Scientist: A tyrosine at the end of a helix, with a second tyrosine beside it, marks this site on the N-acetylmuramoyl-L-alanine amidase of Prevotella communis. The binder is an antibody Fv.

Target: MRHIKYIIINDSMPEVSRGKSSNIRIDNLGYHYVINSQGEMLNPIDVSNPANLTLETRNLKPETKHLKPQEVERLNACSIGVKYNGKLSDPRLRPLLLALLNELHQYYPEVTILAKSEYDRYHVRVRKDMNQLRRELSDMI

Starting design: VH: QVQLQESGPGLVKPSETLSLTCAVSGHSISSNETWGWIRQPPGRGLEWIGSIFNEDKPFTNPSLKSRATISVDTSKNQFSLKLNSVTAADTAVYYCARKDPKTLAPAYWGQGTLVTVSS VL: DIQLTQSPSFLSASVGDRVTIICRASQGIYELLAWYQQKPGKAPKLLIYAAFFLQSGVPSRFSGSGSGTEFTLTISSLQPEDFATYYCQQSKSKYWTFGQGTKVEIK

Backbone model:
């Protein structure tokens, strides 16, 4: 099947400010797993299918903003997408995210776990909160 | 609705192989889920035997020392357990179960089938 | 290996009582714990996942709490249909480890 290199977590812009179940549809765009603000986990895309991510580079400078279309397509082909509609520090929702990541790692032990905002051409946009998440997961494995 | 049904012999002789099949209806096994076997000796607790993710990633309880093999037949929408070299200690109700991706926990269970290991 | 130990192994209570069951893990499992109810002759039924999320269709008198190594299932007002054996199960590892069970009897 697909060779999975990444788990890409999108934790940007919680849709909960816009409503409940309608936010699930927005959250489902291109992600294999969705954890909504209500604590529901959804699996709208089978992992045998590629992701359909809109990948935004985190911009400090305009020249490094954008991944080329080919880079996005390659990322979609080798990634599992997770939409997480909560704060990484939320003690109620974080256990679900850790549970999902722990399970996926057992199936795909060589994956790199990144926030969508951390992915760029040179992999230099490391987030401290994501490092804490990755360390917790490493201790669980 | 997803439904699971165990089938197989209710009586197995010591040293032989216990073989069980779980027929799945209302859902495809080729889905992005984990399927497992759990057993319960009479009057005792639940013991996980093994599971398989996406038909190609099996895991088994180390305490069974590789006696357990789990396999999938997607053409029949079934998954199976083989347990080698059984003894009386393997007498139990055997359940098949589906780990729900929404909860990451076995949420759908078959009704169970008693397997007695006896001469 | 992660081991789960439940306490008490048996308890007897009256309708309307608040019931508390404890599950202890041999190592930290974060919030990666589920609770099940099993009635005689039936398969286990999922009640709680990820320590405190209520499964759909489960009455709100059931609740879960805890993290790390100690977890609690609470029934706020025991009903006659709550006579059953309760199991905890960890989801930190690929193994589906269950606790030994707690049998709840209604007086």
């Amino acid at each position: 099947m697909r060779h999975i290199k990444y788990i890409i977590i999108n934790d940007s812009m919680p849709e909960v400010s816009r409503g409940k179940s309608s936010n699930i549809r927005i959250d489902n765009l291109g992600y294999h797993y969705v954890i909504n603000s209500q604590g529901e986990m959804l699996n709208p895309i089978d992992v045998s299918n590629p992701a359909n991510l809109t990948l935004e580079t985190r911009n400090l400078k305009p020249e490094t903003k954008h991944l080329k279309p080919q880079e996005v397509e390659r990322l979609n082909a080798c990634s599992i997408g997770v939409k997480y509609n909560g704060k990484l520090s939320d003690p109620r929702l974080r256990p679900l995210l850790l549970a999902l990541l722990n399970e996926l790692h057992q199936y795909y032990p060589e994956v790199t776990i990144l926030a969508k905002s951390e992915y760029d051409r040179y992999h230099v946009r490391v987030r401290k909160d994501m490092n804490q998440l990755r360390r917790e997961l490493s201790d669980m494995i | 609705q997803v439904q699971l049904q165990e089938s197989g012999p209710g009586l197995v002789k010591p040293s032989e192989t216990l073989s069980l099949t779980c027929a799945v209806s209302g859902h495809s096994i080729s889905s992005n889920e984990t399927w497992g076997w759990i057993r319960q000796p009479p009057g005792r607790g639940l013991e996980w035997i093994g599971s398989i993710f996406n038909e190609d990633k099996p895991f088994t309880n180390p305490s069974l020392k590789s006696r357990a093999t789990i396999s999938v037949d997607t053409s029949k929408n079934q998954f199976s357990l083989k347990l080698n070299s059984v003894t009386a200690a393997d007498t139990a109700v055997y359940y098949c179960a589906r780990k729900d991706p929404k909860t990451l926990a076995p949420a759908y269970w078959g009704q169970g089938t008693l397997v007695t290991v006896s001469s | 290996d992660i081991q789960l130990t439940q306490s008490p192994s048996f308890l007897s209570a009256s309708v309307g009582d608040r019931v508390t069951i404890i599950c202890r893990a041999s190592q930290g499992i974060y919030e990666l714990l589920a609770w099940y109810q099993q009635k005689p002759g039936k398969a286990p039924k999922l009640l709680i996942y990820a320590a405190f999320f209520l499964q759909s269709g489960v009455p709100s008198r059931f609740s879960g709490s805890g993290s790390g190594t100690e977890f609690t299932l609470t029934i706020s007002s025991l009903q006659p249909e709550d006579f059953a054996t309760y199991y905890c199960q960890q989801s930190k590892s690929k193994y589906w480890t269950f606790g030994q069970g707690t049998k709840v009897e209604i007086k």

Colleague: Every structure and binding outcome here is computed, with nothing measured. Binder residues carry HC or LC, for heavy or light chain, and are numbered sequentially along each; unprefixed residues are the target's. Your tyrosine is Y107, which HC T34, F53, K57 and F59 surround at the start.

Scientist: Do LC F53L, K92R and K94Y leave predicted affinity intact?

Colleague: No, it drops. LC R92 adds a hydrogen bond to the D139 backbone and LC Y94 rests against Q106, but LC L53 loses the phenylalanine's contact with target R92. That loss may outweigh the gains, though the trial cannot separate them.

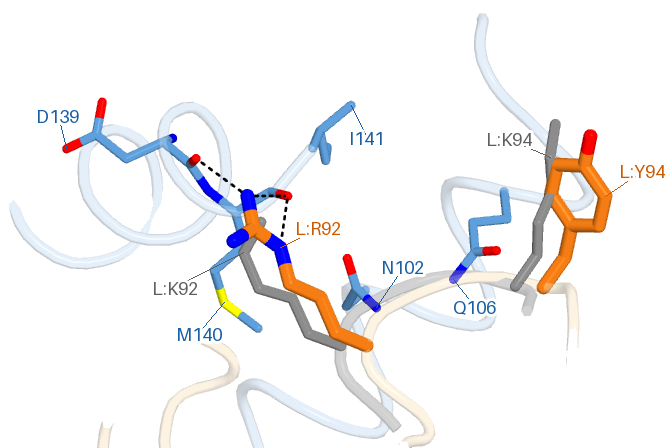
LC K92R and K94Y near target N102, Q106, D139 and M140, with old side chains gray, new ones orange and target residues blue. Only one of the repeated predictions is pictured each time, with dashes for its possible hydrogen bonds; the text counts only contacts that most of the models share.

Scientist: Would LC F52D outcompete the running best, still the starting design?

Colleague: Plausibly not; they are predicted to be evenly matched. The ring's contact with P95 disappears, as does a bond from LC K92 to Q106, while HC S31 gains one to D46. The ring seems dispensable.

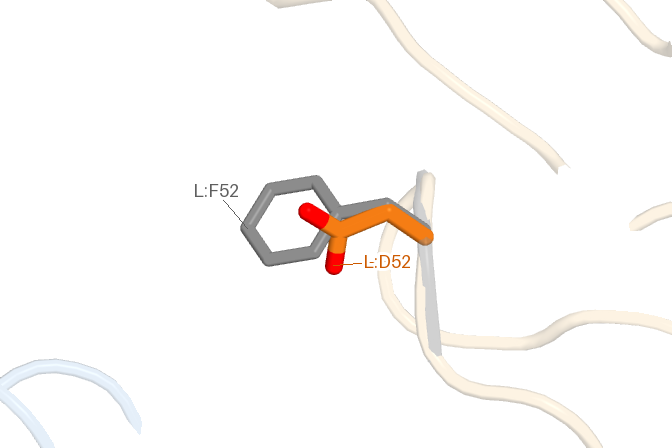
LC F52D, with the old binder laid onto the new pose and no target residue close enough to draw.

Scientist: Is LC Y49H deleterious to binding?

Colleague: No, it is predicted to be neutral. This framework tyrosine only grazes G39 and L96, and histidine still grazes L96, so little changes.

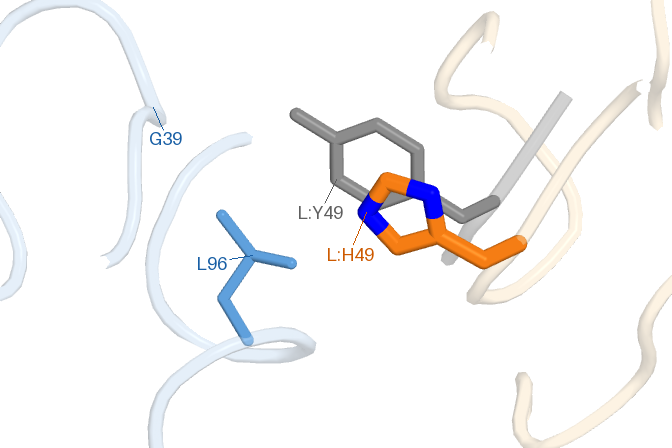
LC Y49H near target G39 and L96.

Scientist: Are HC F53Y and LC F53Y together expected to enhance or reduce affinity?

Colleague: To enhance it, and both join the running best. HC Y53 stays against Y107 and Y108 and adds a hydrogen bond to Y108. LC Y53 stays on L96 and bonds to the R92 backbone. HC S30 and S31 also gain bonds to D46. The new hydroxyls plausibly help by reaching polar partners while the rings remain packed, but neither is tested alone.

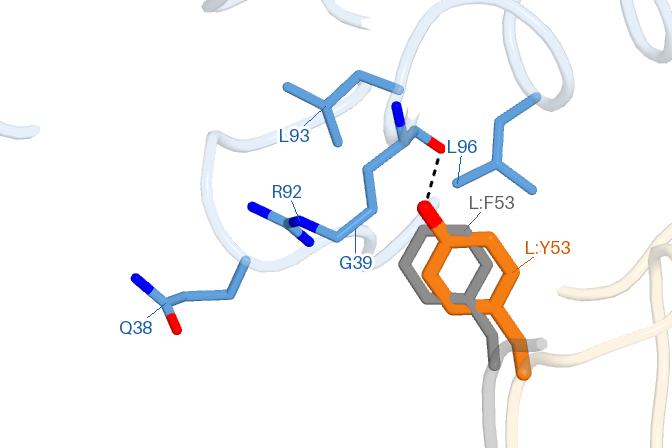
LC F53Y near target R92, L93 and L96.

Scientist: Does predicted affinity survive HC N32D, HC K102R and LC F52S?

Colleague: Yes, it is about the same, so none is kept. HC D32 gains a hydrogen bond to Y33 but brings negative charge near D46, which may cancel the benefit. The other two positions had only glancing contacts.

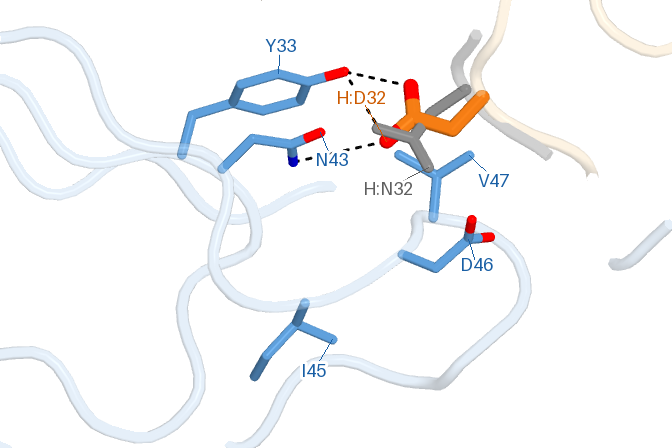
HC N32D near target Y33, N43, D46 and V47.

Scientist: Would a variant with HC N54Y, HC L104Y and LC Y53I outcompete the running best?

Colleague: No, it is predicted to lose. HC 54 touches M1 either way. HC Y104 trades packing against E103 for a bond to the L96 backbone, and LC I53 loses the R92 bond and most contact with L96. Either change could be costly.

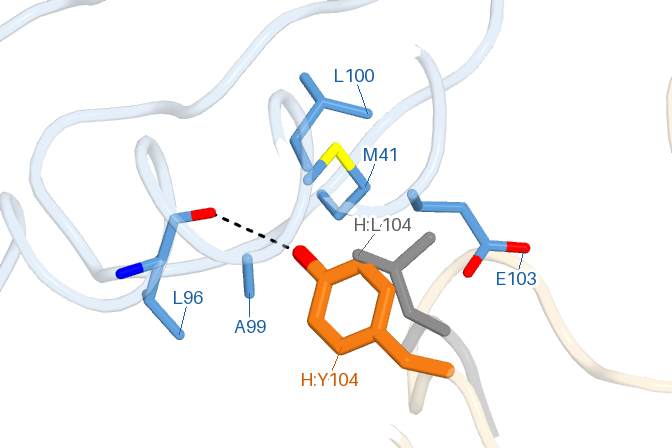
HC L104Y near target M41, L96, A99, L100 and E103.

Scientist: Are HC K102G, LC Y49S and LC Y53L deleterious?

Colleague: Yes, predicted binding weakens. The first two replace residues that scarcely reach the target. LC L53 is the likelier cause, since it has no hydroxyl for the R92 backbone and only brushes L96, although heavy-chain bonds to D46 vanish too.

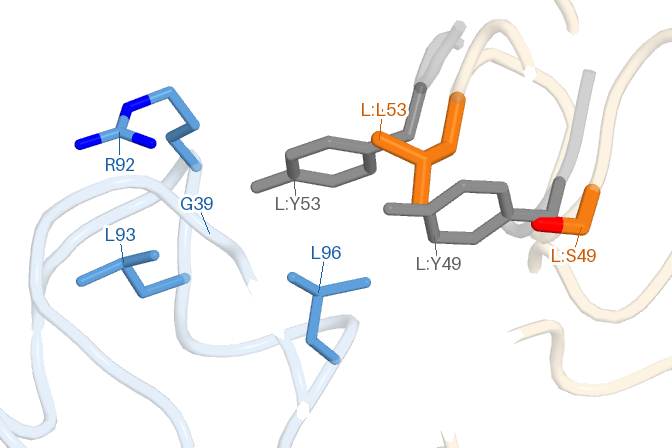
LC Y53L and Y49S near target G39, R92 and L96.

Scientist: Is HC N32D alone expected to raise or lower affinity?

Colleague: Neither, and the running best stands. Aspartate keeps asparagine's bonds to N43 and the V47 backbone and adds one to Y33, perhaps again offset by repulsion from D46.

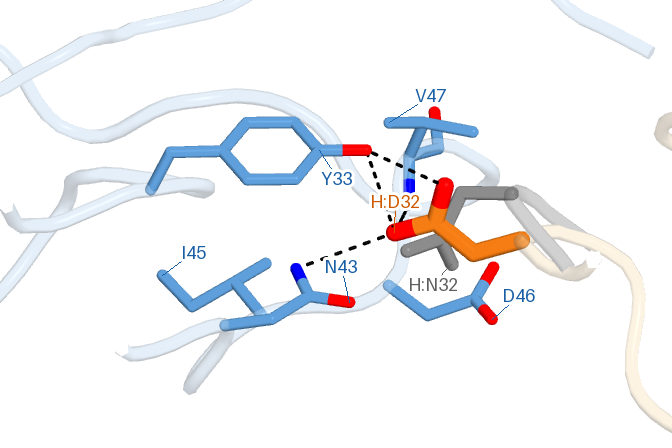
HC N32D beside target Y33, N43, D46 and V47.

Scientist: Do HC S31Y, N32S and Y53L leave affinity intact?

Colleague: Predicted affinity actually increases, and all three are carried forward. HC Y31 lies against M1 and S48, with its backbone bonded to D46. The small HC S32 adds bonds to Y33 and D46 while retaining those to N43 and V47. HC L53 loses the Y108 bond but still touches both tyrosines. A better seated first heavy-chain loop may explain the gain, though no mutation is isolated.

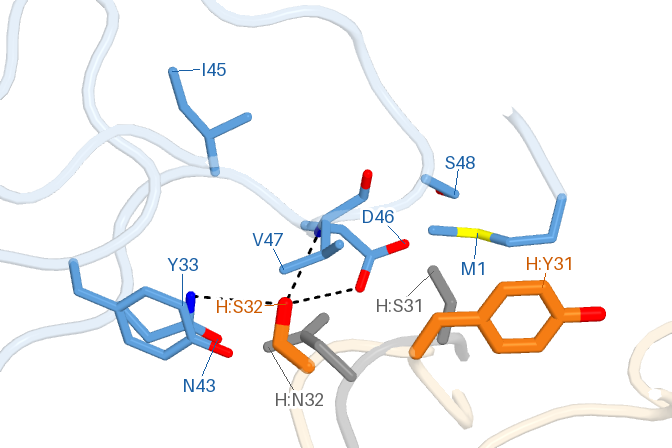
HC N32S and S31Y near target M1, Y33, N43, D46 and S48.

Scientist: Would HC S32I with LC Y30G outcompete this running best?

Colleague: No, it is predicted to lose badly. No reliable pose emerges, leaving only the old contacts as clues. Isoleucine cannot make serine's side-chain hydrogen bonds, and glycine removes a tyrosine that covered M140 and bonded to the D139 and M140 backbones.

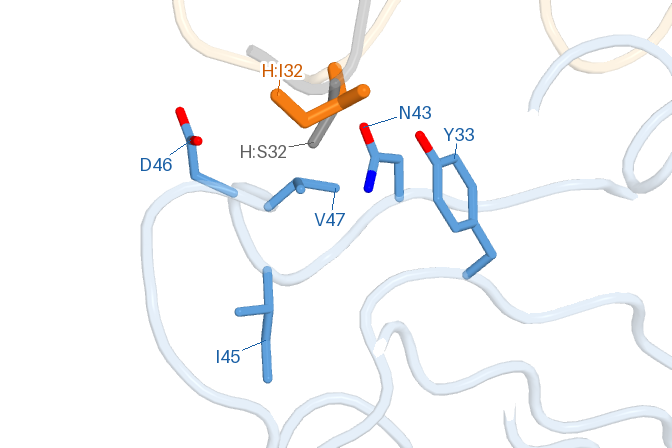
HC S32I near target Y33, N43, D46 and V47.

Scientist: Are HC S32D, L53Y and K57I deleterious?

Colleague: Yes, severely so in the prediction. HC Y53 regains its Y108 bond, but HC D32 loses serine's bonds to D46 and V47. HC I57 gives up lysine's packing against both tyrosines and its bond to the Y107 backbone. Together, those losses probably dominate.

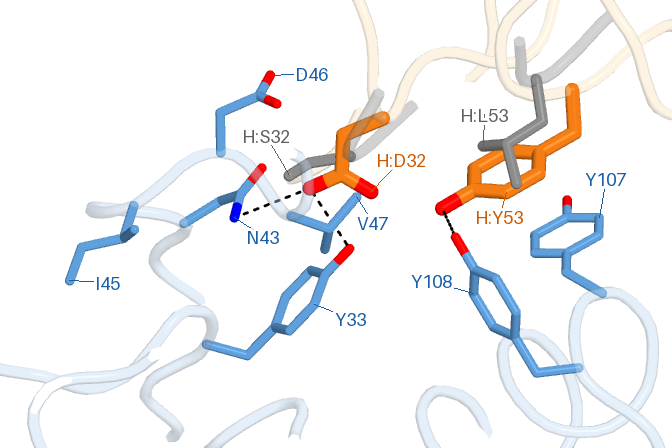
HC S32D and L53Y near target Y33, D46, V47, Y107 and Y108.

Scientist: Is HC Y31G expected to enhance or reduce affinity?

Colleague: To reduce it greatly. Contacts with M1, S48 and D46 go, and neighbouring HC S32 loses bonds to Y33, N43 and D46. This single mutation suggests that the tyrosine both packs and steadies the loop, where glycine is too flexible.

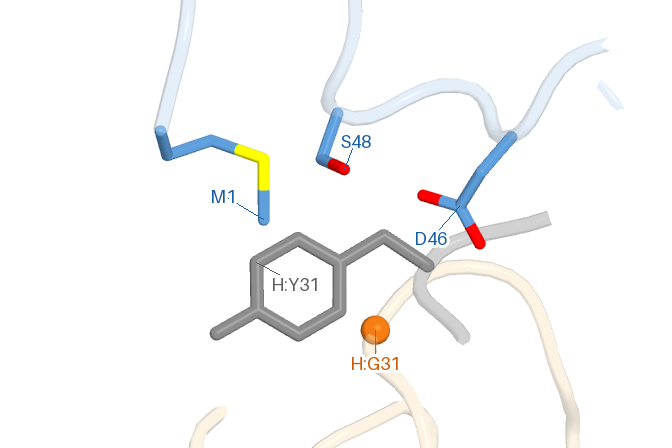
HC Y31G near target M1, D46 and S48.

Scientist: Does affinity hold with HC S30Y, F59D and L104Y?

Colleague: No, predicted affinity plunges. Previously HC S30 touched D46, HC F59 touched Y107, and HC L104 touched A99 and E103. Charge in place of a ring, or added bulk, might disrupt that fit, but the variant has no dependable pose to show which.

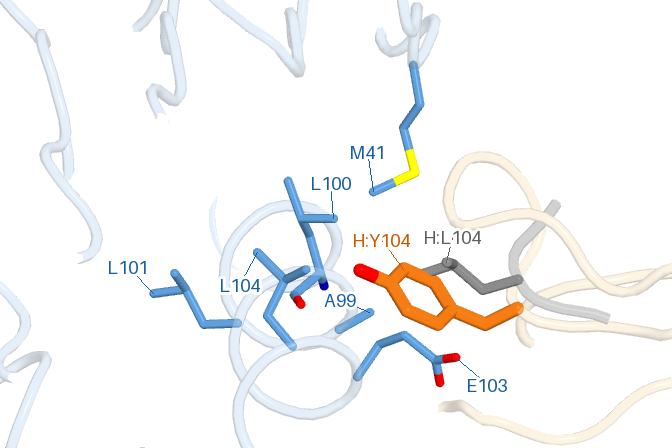
HC L104Y, laid onto the earlier design's pose, near target M41, A99, L100 and E103.

Scientist: Would a variant with LC Y30L, Y53E and S91H outcompete the running best?

Colleague: No, the prediction has it losing. LC L30 still touches M140 but lacks tyrosine's bonds to the D139 and M140 backbones, a plausible cost. The other two positions had only faint contacts, which dwindle further, and LC L32 leaves A99.

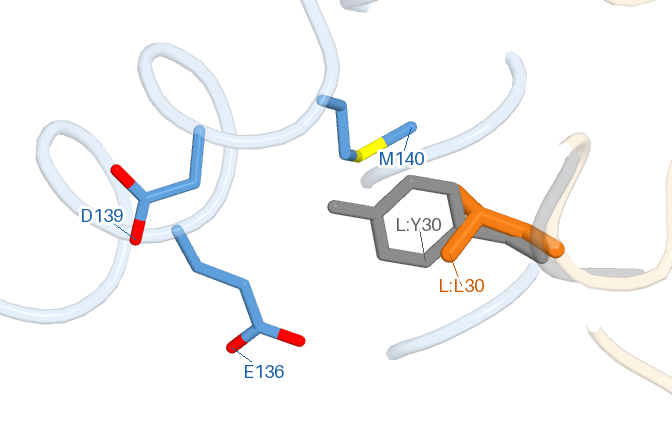
LC Y30L near target E136, D139 and M140.

Scientist: Are HC Y31G, K57I and K102R deleterious?

Colleague: Yes, predicted binding is far weaker, and the antibody cannot be placed with confidence. HC Y31G, which removes the ring from M1 and S48, was very damaging alone and could suffice here. What the others contribute is unresolved.

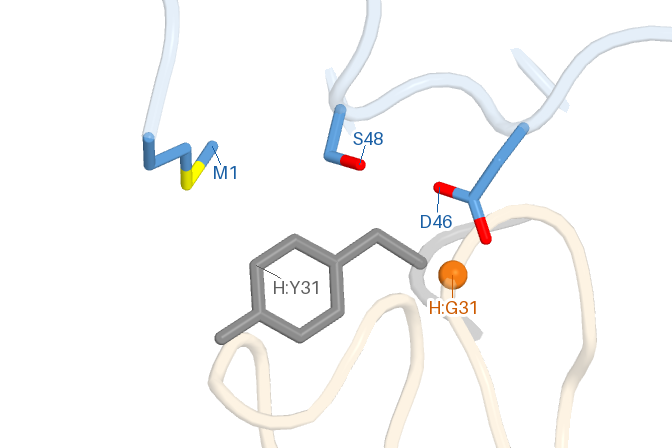
HC Y31G beside target M1, D46 and S48.

Scientist: Is HC S32N expected to enhance or reduce affinity?

Colleague: To enhance it, so it is kept. The pose shifts: where serine bonded to N43 and D46, the restored asparagine bonds to Y33 and Y108, and through its backbone to Y107. It also nestles against V47, Y107 and Y108. Its longer amide seems to bridge the target's tyrosines in a way it did not before HC 31 and 53 changed.

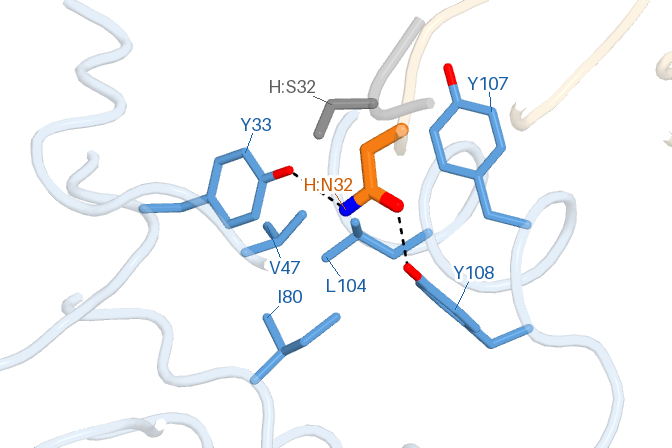
HC S32N, with the old binder laid onto the new pose, near target Y33, V47, Y107 and Y108.

Scientist: Which design is best overall?

Colleague: That one, which differs from the start by HC S31Y, HC F53L and LC F53Y. It is predicted to bind far better, with a confidently modelled interface.

Final design: VH: QVQLQESGPGLVKPSETLSLTCAVSGHSISYNETWGWIRQPPGRGLEWIGSILNEDKPFTNPSLKSRATISVDTSKNQFSLKLNSVTAADTAVYYCARKDPKTLAPAYWGQGTLVTVSS VL: DIQLTQSPSFLSASVGDRVTIICRASQGIYELLAWYQQKPGKAPKLLIYAAFYLQSGVPSRFSGSGSGTEFTLTISSLQPEDFATYYCQQSKSKYWTFGQGTKVEIK

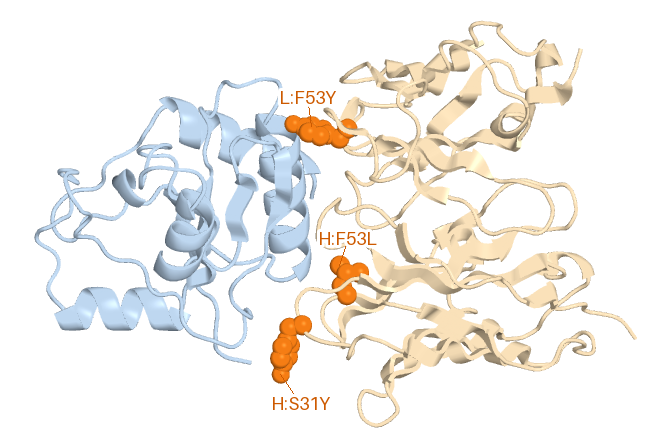
The whole final complex, target pale blue and binder pale orange, with side chains that differ from the start as orange spheres.

Scientist: What does this target want from a binder?

Colleague: The predictions favor tyrosine at HC 31 against M1 and, alongside it, asparagine at HC 32 linking Y33, Y107 and Y108. Single mutations support both. Judging from contacts, leucine suits HC 53 beside Y107, the HC T34 hydroxyl and positive HC K99 suit E103, and HC L104 fits the hydrophobic patch of M41, A99 and L100.

On the light chain, they favor tyrosines that both pack and hydrogen-bond: LC 53 at R92 and L96, and LC 30 at D139 and M140, where LC K92 adds a salt bridge to D139. LC 49 and 52 appear more tolerant.

They most clearly disfavor glycine at HC 31. Nonaromatic residues at LC 30 or 53, isoleucine at HC 32 or 57, and tyrosine at HC 104 also look risky, though that evidence comes only from combined mutations.